A nanobody against a TIGR02450 family Trp-rich protein

Target, a TIGR02450 family Trp-rich protein from Gammaproteobacteria: MVTLKKYKQLVELNIDNYTMNKINPAKLANSKWTAVSPLKREKHFLVTDAEYDVEGRVVSCTLQAILSKNDYLIDWHDLKDASQWQYGWK

Starting nanobody, numbered sequentially along the chain: EVKLVESGGGLVQPGGSLRLSCAASGFTISRYTMGWYRQTPGKQRDLVADINRFGDTRYGDSVKGRFTISRDNTKNTVYLQMNSLKPEDTAVYYCAARYRFYLDERYWGQGTQVTVSS

A model of the two together, with the target as the first chain:
């Protein structure tokens, strides 16, 4: 189990990290993402599904780890954090 | 030495209000998504609200419009303002800190009991 202490260390290594990824939420599906500091041996991800309400706001976002095929229902706002996520498969 | 300490729980009548606080020590909350979860016996912890480092918030459907999460990074503290409380809100409320979406890698406080009863 990865502790909060490890998370704190990973975050602190990227100390100038108020940088946000610019995301068009209408184009979330099929977007490719790389975890900057991979956990659970999951580095490359694909958004395989995104659902929207009638006002066009994202109400669900499914991120799939490419190697493990594990699916995660995520808060899409997590992808804004450039200290954790990089656009594309890097 | 990482700690999350919840306070502000208690017994309240339906329609009442409570404000929960979660003081963090051993790390700074500014880079983390902070959240509140609640649990009744025999059930999973359910998301009540969370707030990311940019201030984006999420709320469980049953609390939307009644509860407000906020954070004060200068006090290293996260809050949950609970208004219009209902008996269904009775639960142990847990503060949590997360870096990513993996549930087993969150750090949890000890919990504070909220009881809504007439």
């Amino acid at each position: 189990m990865v502790t909060l202490k490890k998370y704190k260390q990973l975050v602190e290594l990227n100390i100038d990290n108020y940088t946000m990824n610019k995301i068009n939420p209408a184009k979330l599906a099929n977007s490719k993402w790389t975890a900057v500091s991979p956990l659970k041996r999951e580095k490359h991800f694909l958004v395989t599904d995104a659902e929207y309400d009638v006002e066009g706001r994202v109400v669900s976002c499914t991120l799939q780890a490419i190697l493990s095929k594990n699916d995660y229902l995520i808060d899409w706002h997590d992808l804004k954090d450039a200290s954790q996520w990089q656009y594309g498969w890097k | 030495e990482v700690k999350l300490v919840e306070s502000g729980g208690g017994l309240v009548q339906p329609g009442g209000s409570l404000r929960l606080s979660c003081a963090a020590s051993g790390f700074t909350i500014s880079r983390y998504t902070m959240g509140w979860y609640r649990q009744t016996p025999g059930k999973q912890r359910d998301l009540v609200a969370d707030i990311n480092r940019f201030g984006d918030t999420r709320y469980g459907d049953s609390v939307k419009g009644r509860f407000t999460i906020s954070r004060d990074n200068t006090k290293n503290t996260v809050y949950l303002q609970m208004n219009s409380l209902k008996p269904e809100d009775t639960a142990v409320y847990y503060c949590a800190a997360r870096y990513r979406f993996y549930l087993d890698e969150r750090y949890w406080g000890q919990g504070t009991q909220v009881t809504v009863s007439s």

All structures and binding effects here are computed predictions, not measurements.

1. With Tyr99→Asp and Glu105→Met in CDR3, the nanobody is predicted to bind far worse than the starting design. Tyr99 lies against the target's Tyr7, Val11 and Gln84, while Glu105 hydrogen-bonds to target Tyr7 and forms a salt bridge with Lys40. The variant has no reliable pose, and the cost may come from the lost ring, the lost charge pair or both.

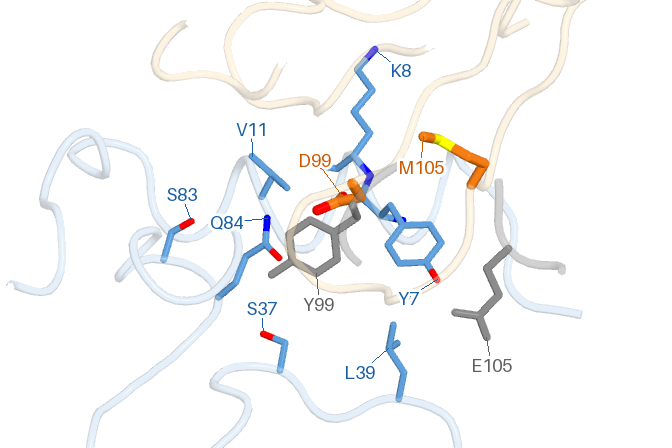
Tyr99→Asp and Glu105→Met on the earlier pose near target Tyr7, Val11 and Gln84, with old side chains gray, new ones orange and target residues blue. Dashes in these pictures mark polar contacts in a single prediction; the description keeps to bonds found in a majority of the models.

2. Introducing Tyr32→Met and Tyr99→Pro is expected to lower binding sharply. Tyr32, in CDR1, rests against target Lys8, and Tyr99 makes a backbone hydrogen bond to target Gln84. Proline restricts the backbone and may disturb that bond, although the new complex is too uncertain to show this.

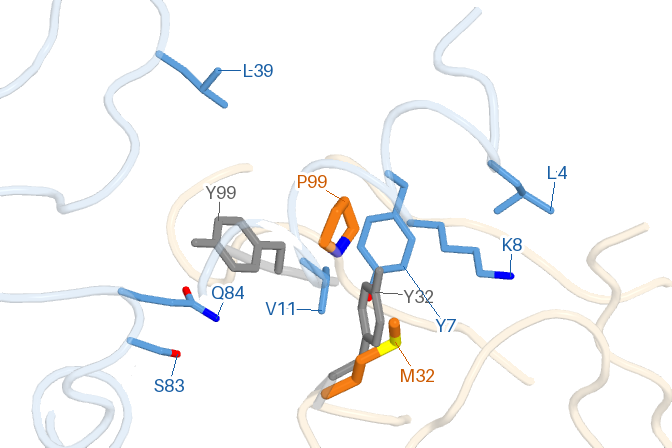
Tyr32→Met and Tyr99→Pro near target Tyr7, Lys8 and Gln84.

3. For Tyr99→Asp with Phe101→His, the predicted effect on binding is unfavorable. Phe101, in CDR3, sits among the target's Phe45, Leu63, Tyr72, Ile74 and Trp85, a hydrophobic patch built mostly from strands. Both replacements put more polar groups where aromatic rings had packed, which may be why no dependable pose emerges.

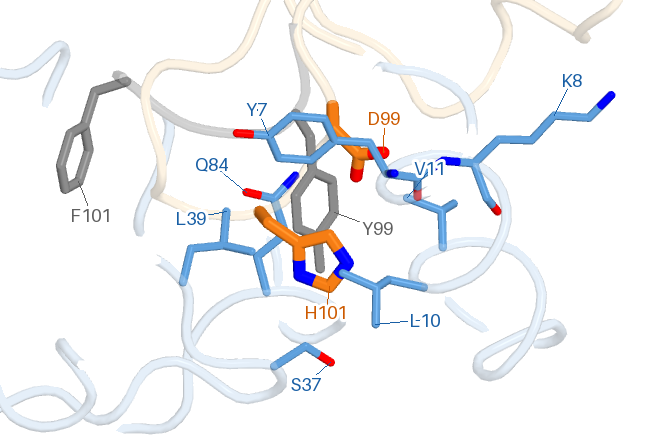
Tyr99→Asp and Phe101→His on the earlier pose, near target Tyr7, Leu39 and Gln84.

4. If Phe27→Pro and Phe54→Tyr are made, modelled binding is much weaker. Phe27 in CDR1 touches target Lys8, and Phe54 in CDR2 lies against target Met20, Lys80 and Asp81. The variant cannot be placed with confidence. Proline may distort CDR1, or the added hydroxyl may fit poorly.

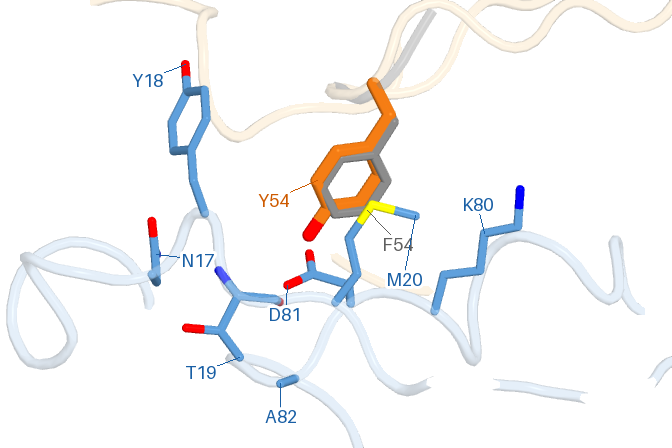
Phe54→Tyr on the earlier pose, near target Met20, Lys80 and Asp81.

5. Introducing Tyr99→Met and Arg100→Gln greatly lowers predicted binding. Arg100, in CDR3, hydrogen-bonds to the backbone of target Ser37 and leans on Trp85. The shorter, polar glutamine may replace neither contact, while methionine gives up the neighboring ring, but there is no trustworthy pose to confirm this.

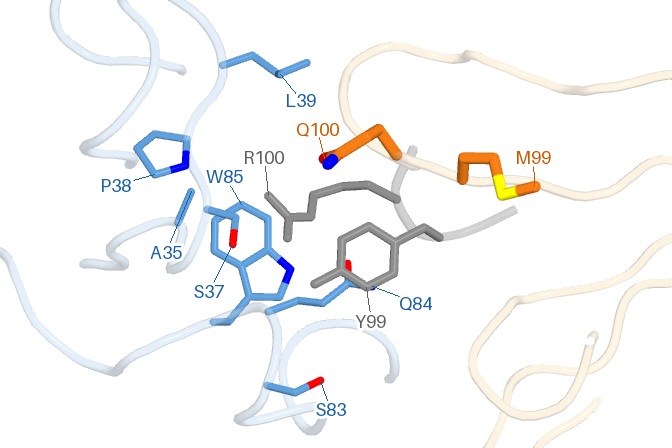
Tyr99→Met and Arg100→Gln near target Ser37, Gln84 and Trp85.

6. The computed effect of Tyr99→Leu alone is strongly unfavorable, and the binding mode becomes uncertain. With the rest of the starting sequence unchanged, leucine apparently cannot stand in for the broad ring against target Tyr7, Val11 and Gln84.

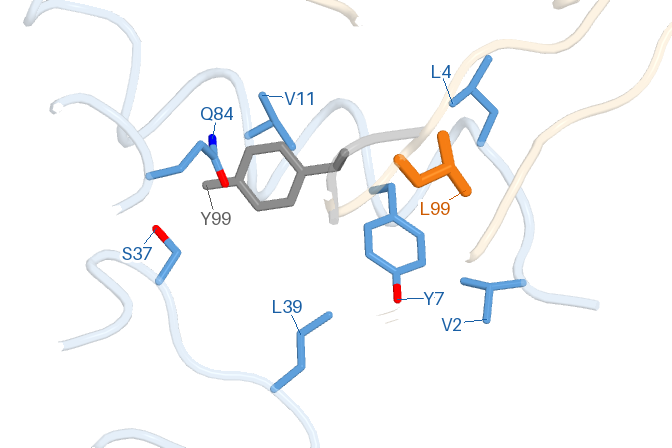
Tyr99→Leu near target Tyr7, Val11 and Gln84.

7. With only Tyr99→Pro, the nanobody is predicted to bind far worse and finds no settled pose. Lost packing on target Tyr7 and Val11, or a constrained backbone beside Gln84, could be responsible. This replacement would suffice to explain the loss in variant 2.

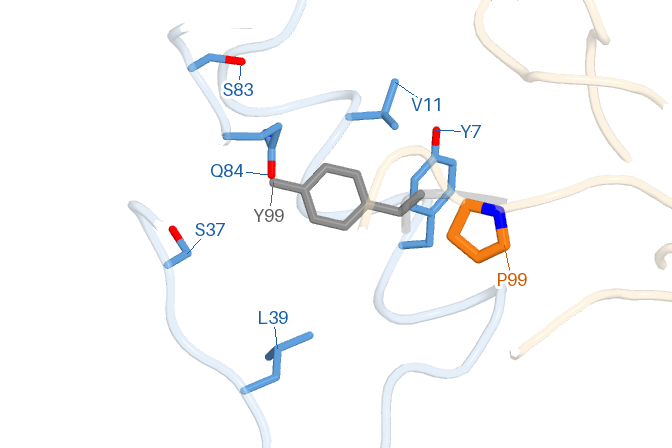
Tyr99→Pro near target Tyr7, Val11 and Gln84.

8. Introducing Phe54→Lys and Tyr107→Val is expected to weaken binding severely. The first puts a positive charge where a ring lay beside target Met20 and Lys80, and the second shortens a CDR3 side chain that reached target Leu4. Either could matter, and the new contacts cannot be read reliably.

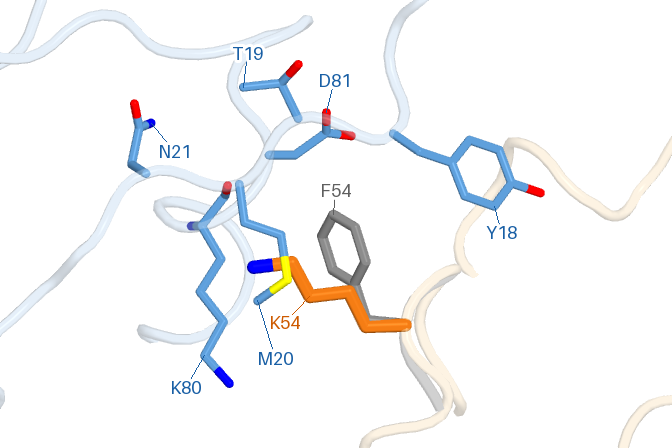
Phe54→Lys on the earlier pose, near target Met20, Lys80 and Asp81.

9. For Tyr32→Met with Phe54→Tyr, the predicted effect is very unfavorable, again without a credible pose. The pair alters the side chains that meet target Lys8 and the Met20 patch. Neither is tested alone, so the hydroxyl at position 54 is only a suspect.

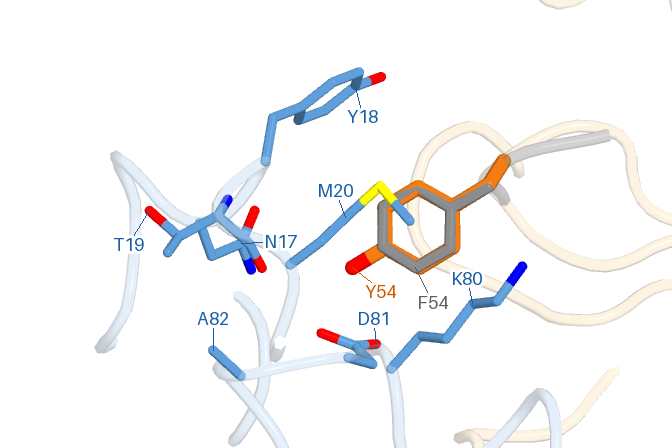
Phe54→Tyr on the earlier pose, near target Met20, Lys80 and Asp81.

10. If Tyr32→Phe and Leu103→Asp are made, the nanobody is predicted to bind better. Without its hydroxyl, the ring at position 32 trades target Lys8 for Leu4 and Tyr7, plausibly better partners for a nonpolar group. Position 103 in CDR3 has no lasting target contact before or after. Elsewhere, binder Arg100 gains packing against target Leu39, and binder Arg31 loses its hold on target Ile15. The credit cannot be divided, and both replacements pass into the best design so far.

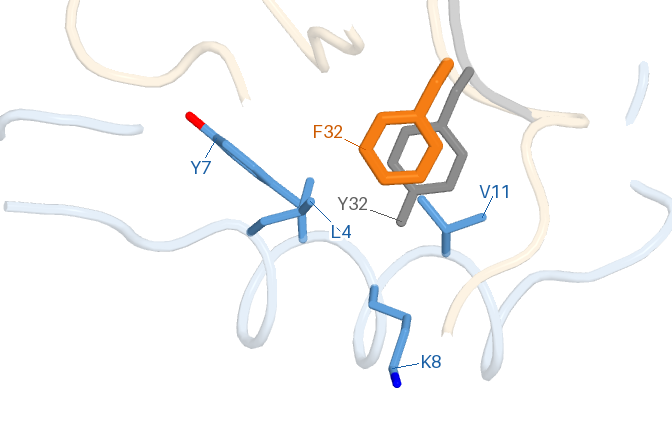
Tyr32→Phe near target Leu4, Tyr7 and Lys8.

11. Introducing Arg31→Leu and Tyr99→Asp into that design lowers computed binding steeply and leaves the pose unresolved. Arg31 in CDR1 now touches target Val11 and Asn14 and hydrogen-bonds to Ser83, a bond that leucine's side chain cannot make. Aspartate again brings charge to a site beside target Tyr7 and Val11, probably a poor match.

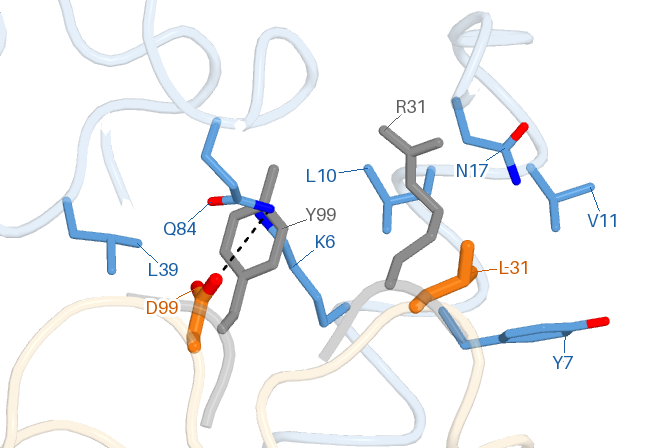
Arg31→Leu and Tyr99→Asp near target Tyr7, Val11 and Gln84.

12. The modelled effect of Arg31→Tyr with Arg98→Tyr is strongly unfavorable. Arg98 in CDR3 forms a salt bridge with Asp78 in a target helix, which neutral tyrosine cannot preserve. The bond from position 31 to target Ser83 is also at risk, though no firm pose shows what remains.

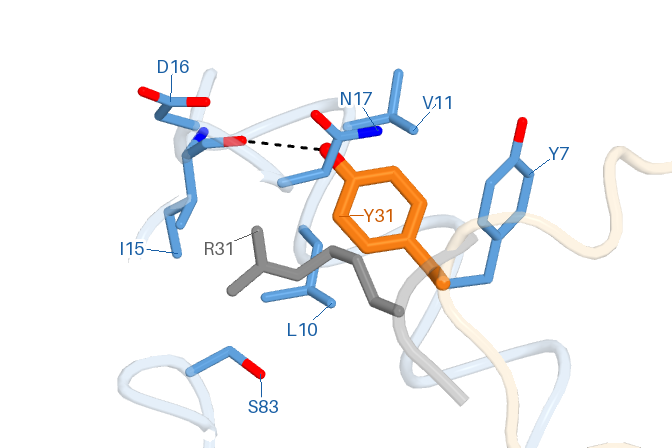
Arg31→Tyr near target Val11, Ile15 and Ser83.

13. With Arg100→Tyr and Tyr102→Glu, the nanobody is expected to bind much less well. Arg100 hydrogen-bonds to target Ser37 and Gln84, while Tyr102 lies against target Leu39, Lys40 and Tyr72 and hydrogen-bonds to Glu42. The new arrangement is uncertain, but glutamate may repel Glu42, and a rigid ring may not fit at position 100.

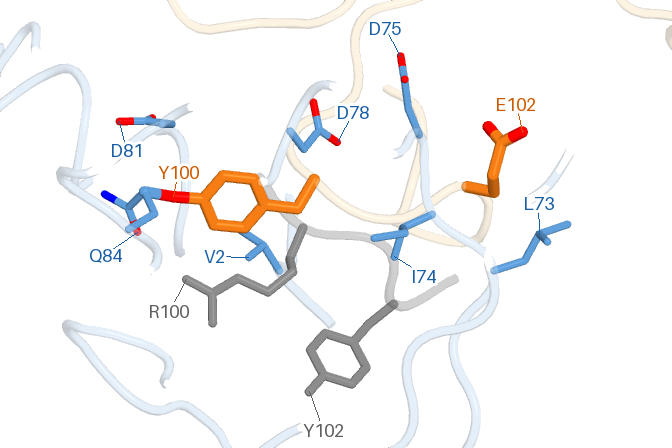
Arg100→Tyr and Tyr102→Glu near target Ile74, Asp75, Asp78 and Gln84.

14. Introducing Thr28→Asp raises predicted binding. Neither threonine nor aspartate at this CDR1 position keeps a steady contact with the target, so the contacts do not explain the gain. Asp28 joins the best design so far.

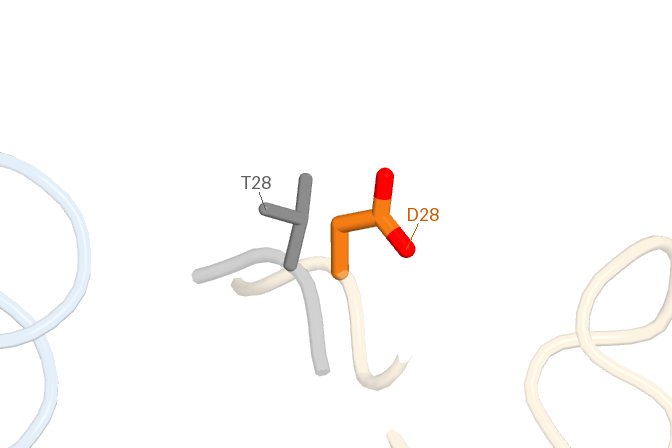
Thr28→Asp, with no target residue close enough to be drawn.

15. For Asp56→Thr with Phe101→Arg, the computed effect is heavily unfavorable. Asp56 in CDR2 rests on target His77 and pairs with Lys80. Threonine removes the charge needed for that pairing, and arginine brings a charge to the hydrophobic patch around target Phe45 and Trp85. Either may account for the lack of a convincing pose.

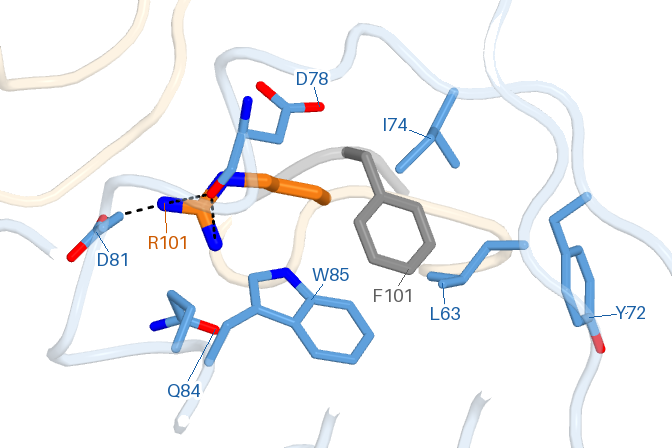
Phe101→Arg near target Leu63, Tyr72, Ile74 and Trp85.

16. If Tyr99→Leu and Arg100→Leu are made, the nanobody is predicted to bind better, and both enter the best design so far. Leu99 gives up the tyrosine's contacts and only grazes target Gln84. Leu100 loses the hydrogen bond to target Ser37 but nestles against Leu39, Gln84 and Trp85, and binder Glu105 also reaches Leu39. This nonpolar packing may offset the missing ring. However, the design also differs from variant 6 at positions 28, 32 and 103, so Leu100 cannot take sole credit.

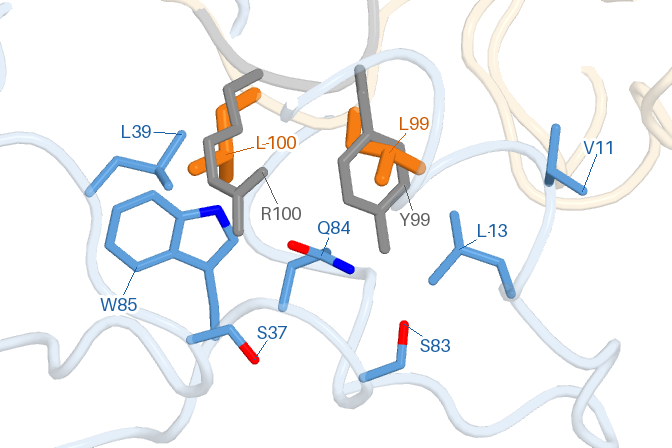
Tyr99→Leu and Arg100→Leu near target Leu39, Gln84 and Trp85.

17. Introducing Ser30→Phe and Phe54→Lys sharply lowers predicted binding, and neither is kept. Position 30 in CDR1 makes no stable contact in either form. The pose shifts, and Lys54 pairs with target Asp75 instead of covering Met20, Lys80 and Asp81. Binder Arg31 and Arg53 gain salt bridges to target Asp81 and Asp78, respectively, but binder Asp56 loses target His77 and Lys80. The new charge pairs apparently do not repay what CDR2 gives up.

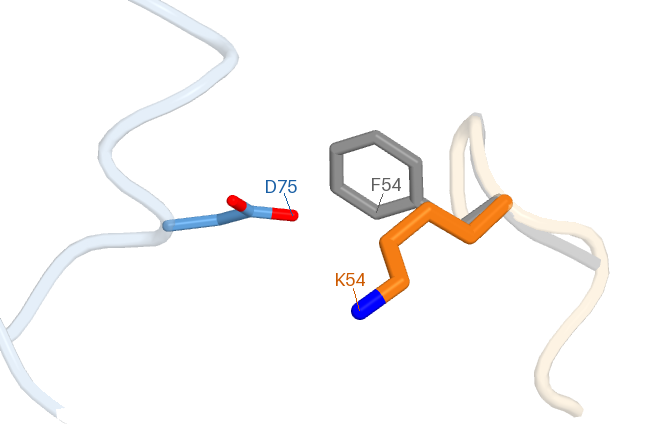
Phe54→Lys near target Asp75, with the old binder laid onto the new pose.

The best design overall is variant 16, which carries Thr28→Asp, Tyr32→Phe, Tyr99→Leu, Arg100→Leu and Leu103→Asp. It is predicted to bind far better than the starting design, through a confidently modelled interface.

Final sequence: EVKLVESGGGLVQPGGSLRLSCAASGFDISRFTMGWYRQTPGKQRDLVADINRFGDTRYGDSVKGRFTISRDNTKNTVYLQMNSLKPEDTAVYYCAARLLFYDDERYWGQGTQVTVSS

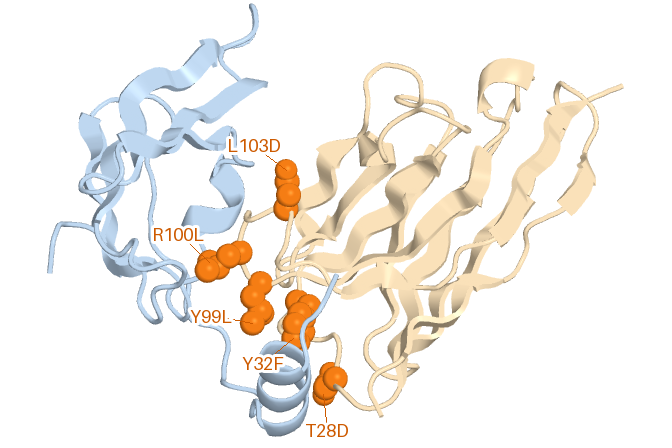
The final complex, with the target pale blue, the binder pale orange and side chains that differ from the start as orange spheres.

The predictions favor a binder with a hydrophobic center in CDR3: Phe101 in the target's patch of Phe45, Leu63, Tyr72, Ile74 and Trp85, Leu100 against target Leu39 and Trp85, and Tyr102 offering a ring for packing and a hydrogen bond to target Glu42. In CDR2 they favor phenylalanine at position 54, beside target Met20. Complementary charges surround these groups, with binder Arg53, Asp56, Arg98, Asp104 and Glu105 meeting target Asp81, Lys80, Asp78, Lys40 and Lys6, respectively. Asp28, Phe32 and Asp103 belong to the favored sequence without being among its steady final contacts.

The predictions disfavor charged or more polar replacements for binder Phe54, Phe101 and Tyr102, and removal of the charges at 56 and 98, although all this evidence comes from paired replacements. At position 99 they disfavor proline and every pairing tried with aspartate, and favor leucine only in the design that also carries Leu100 and the earlier gains.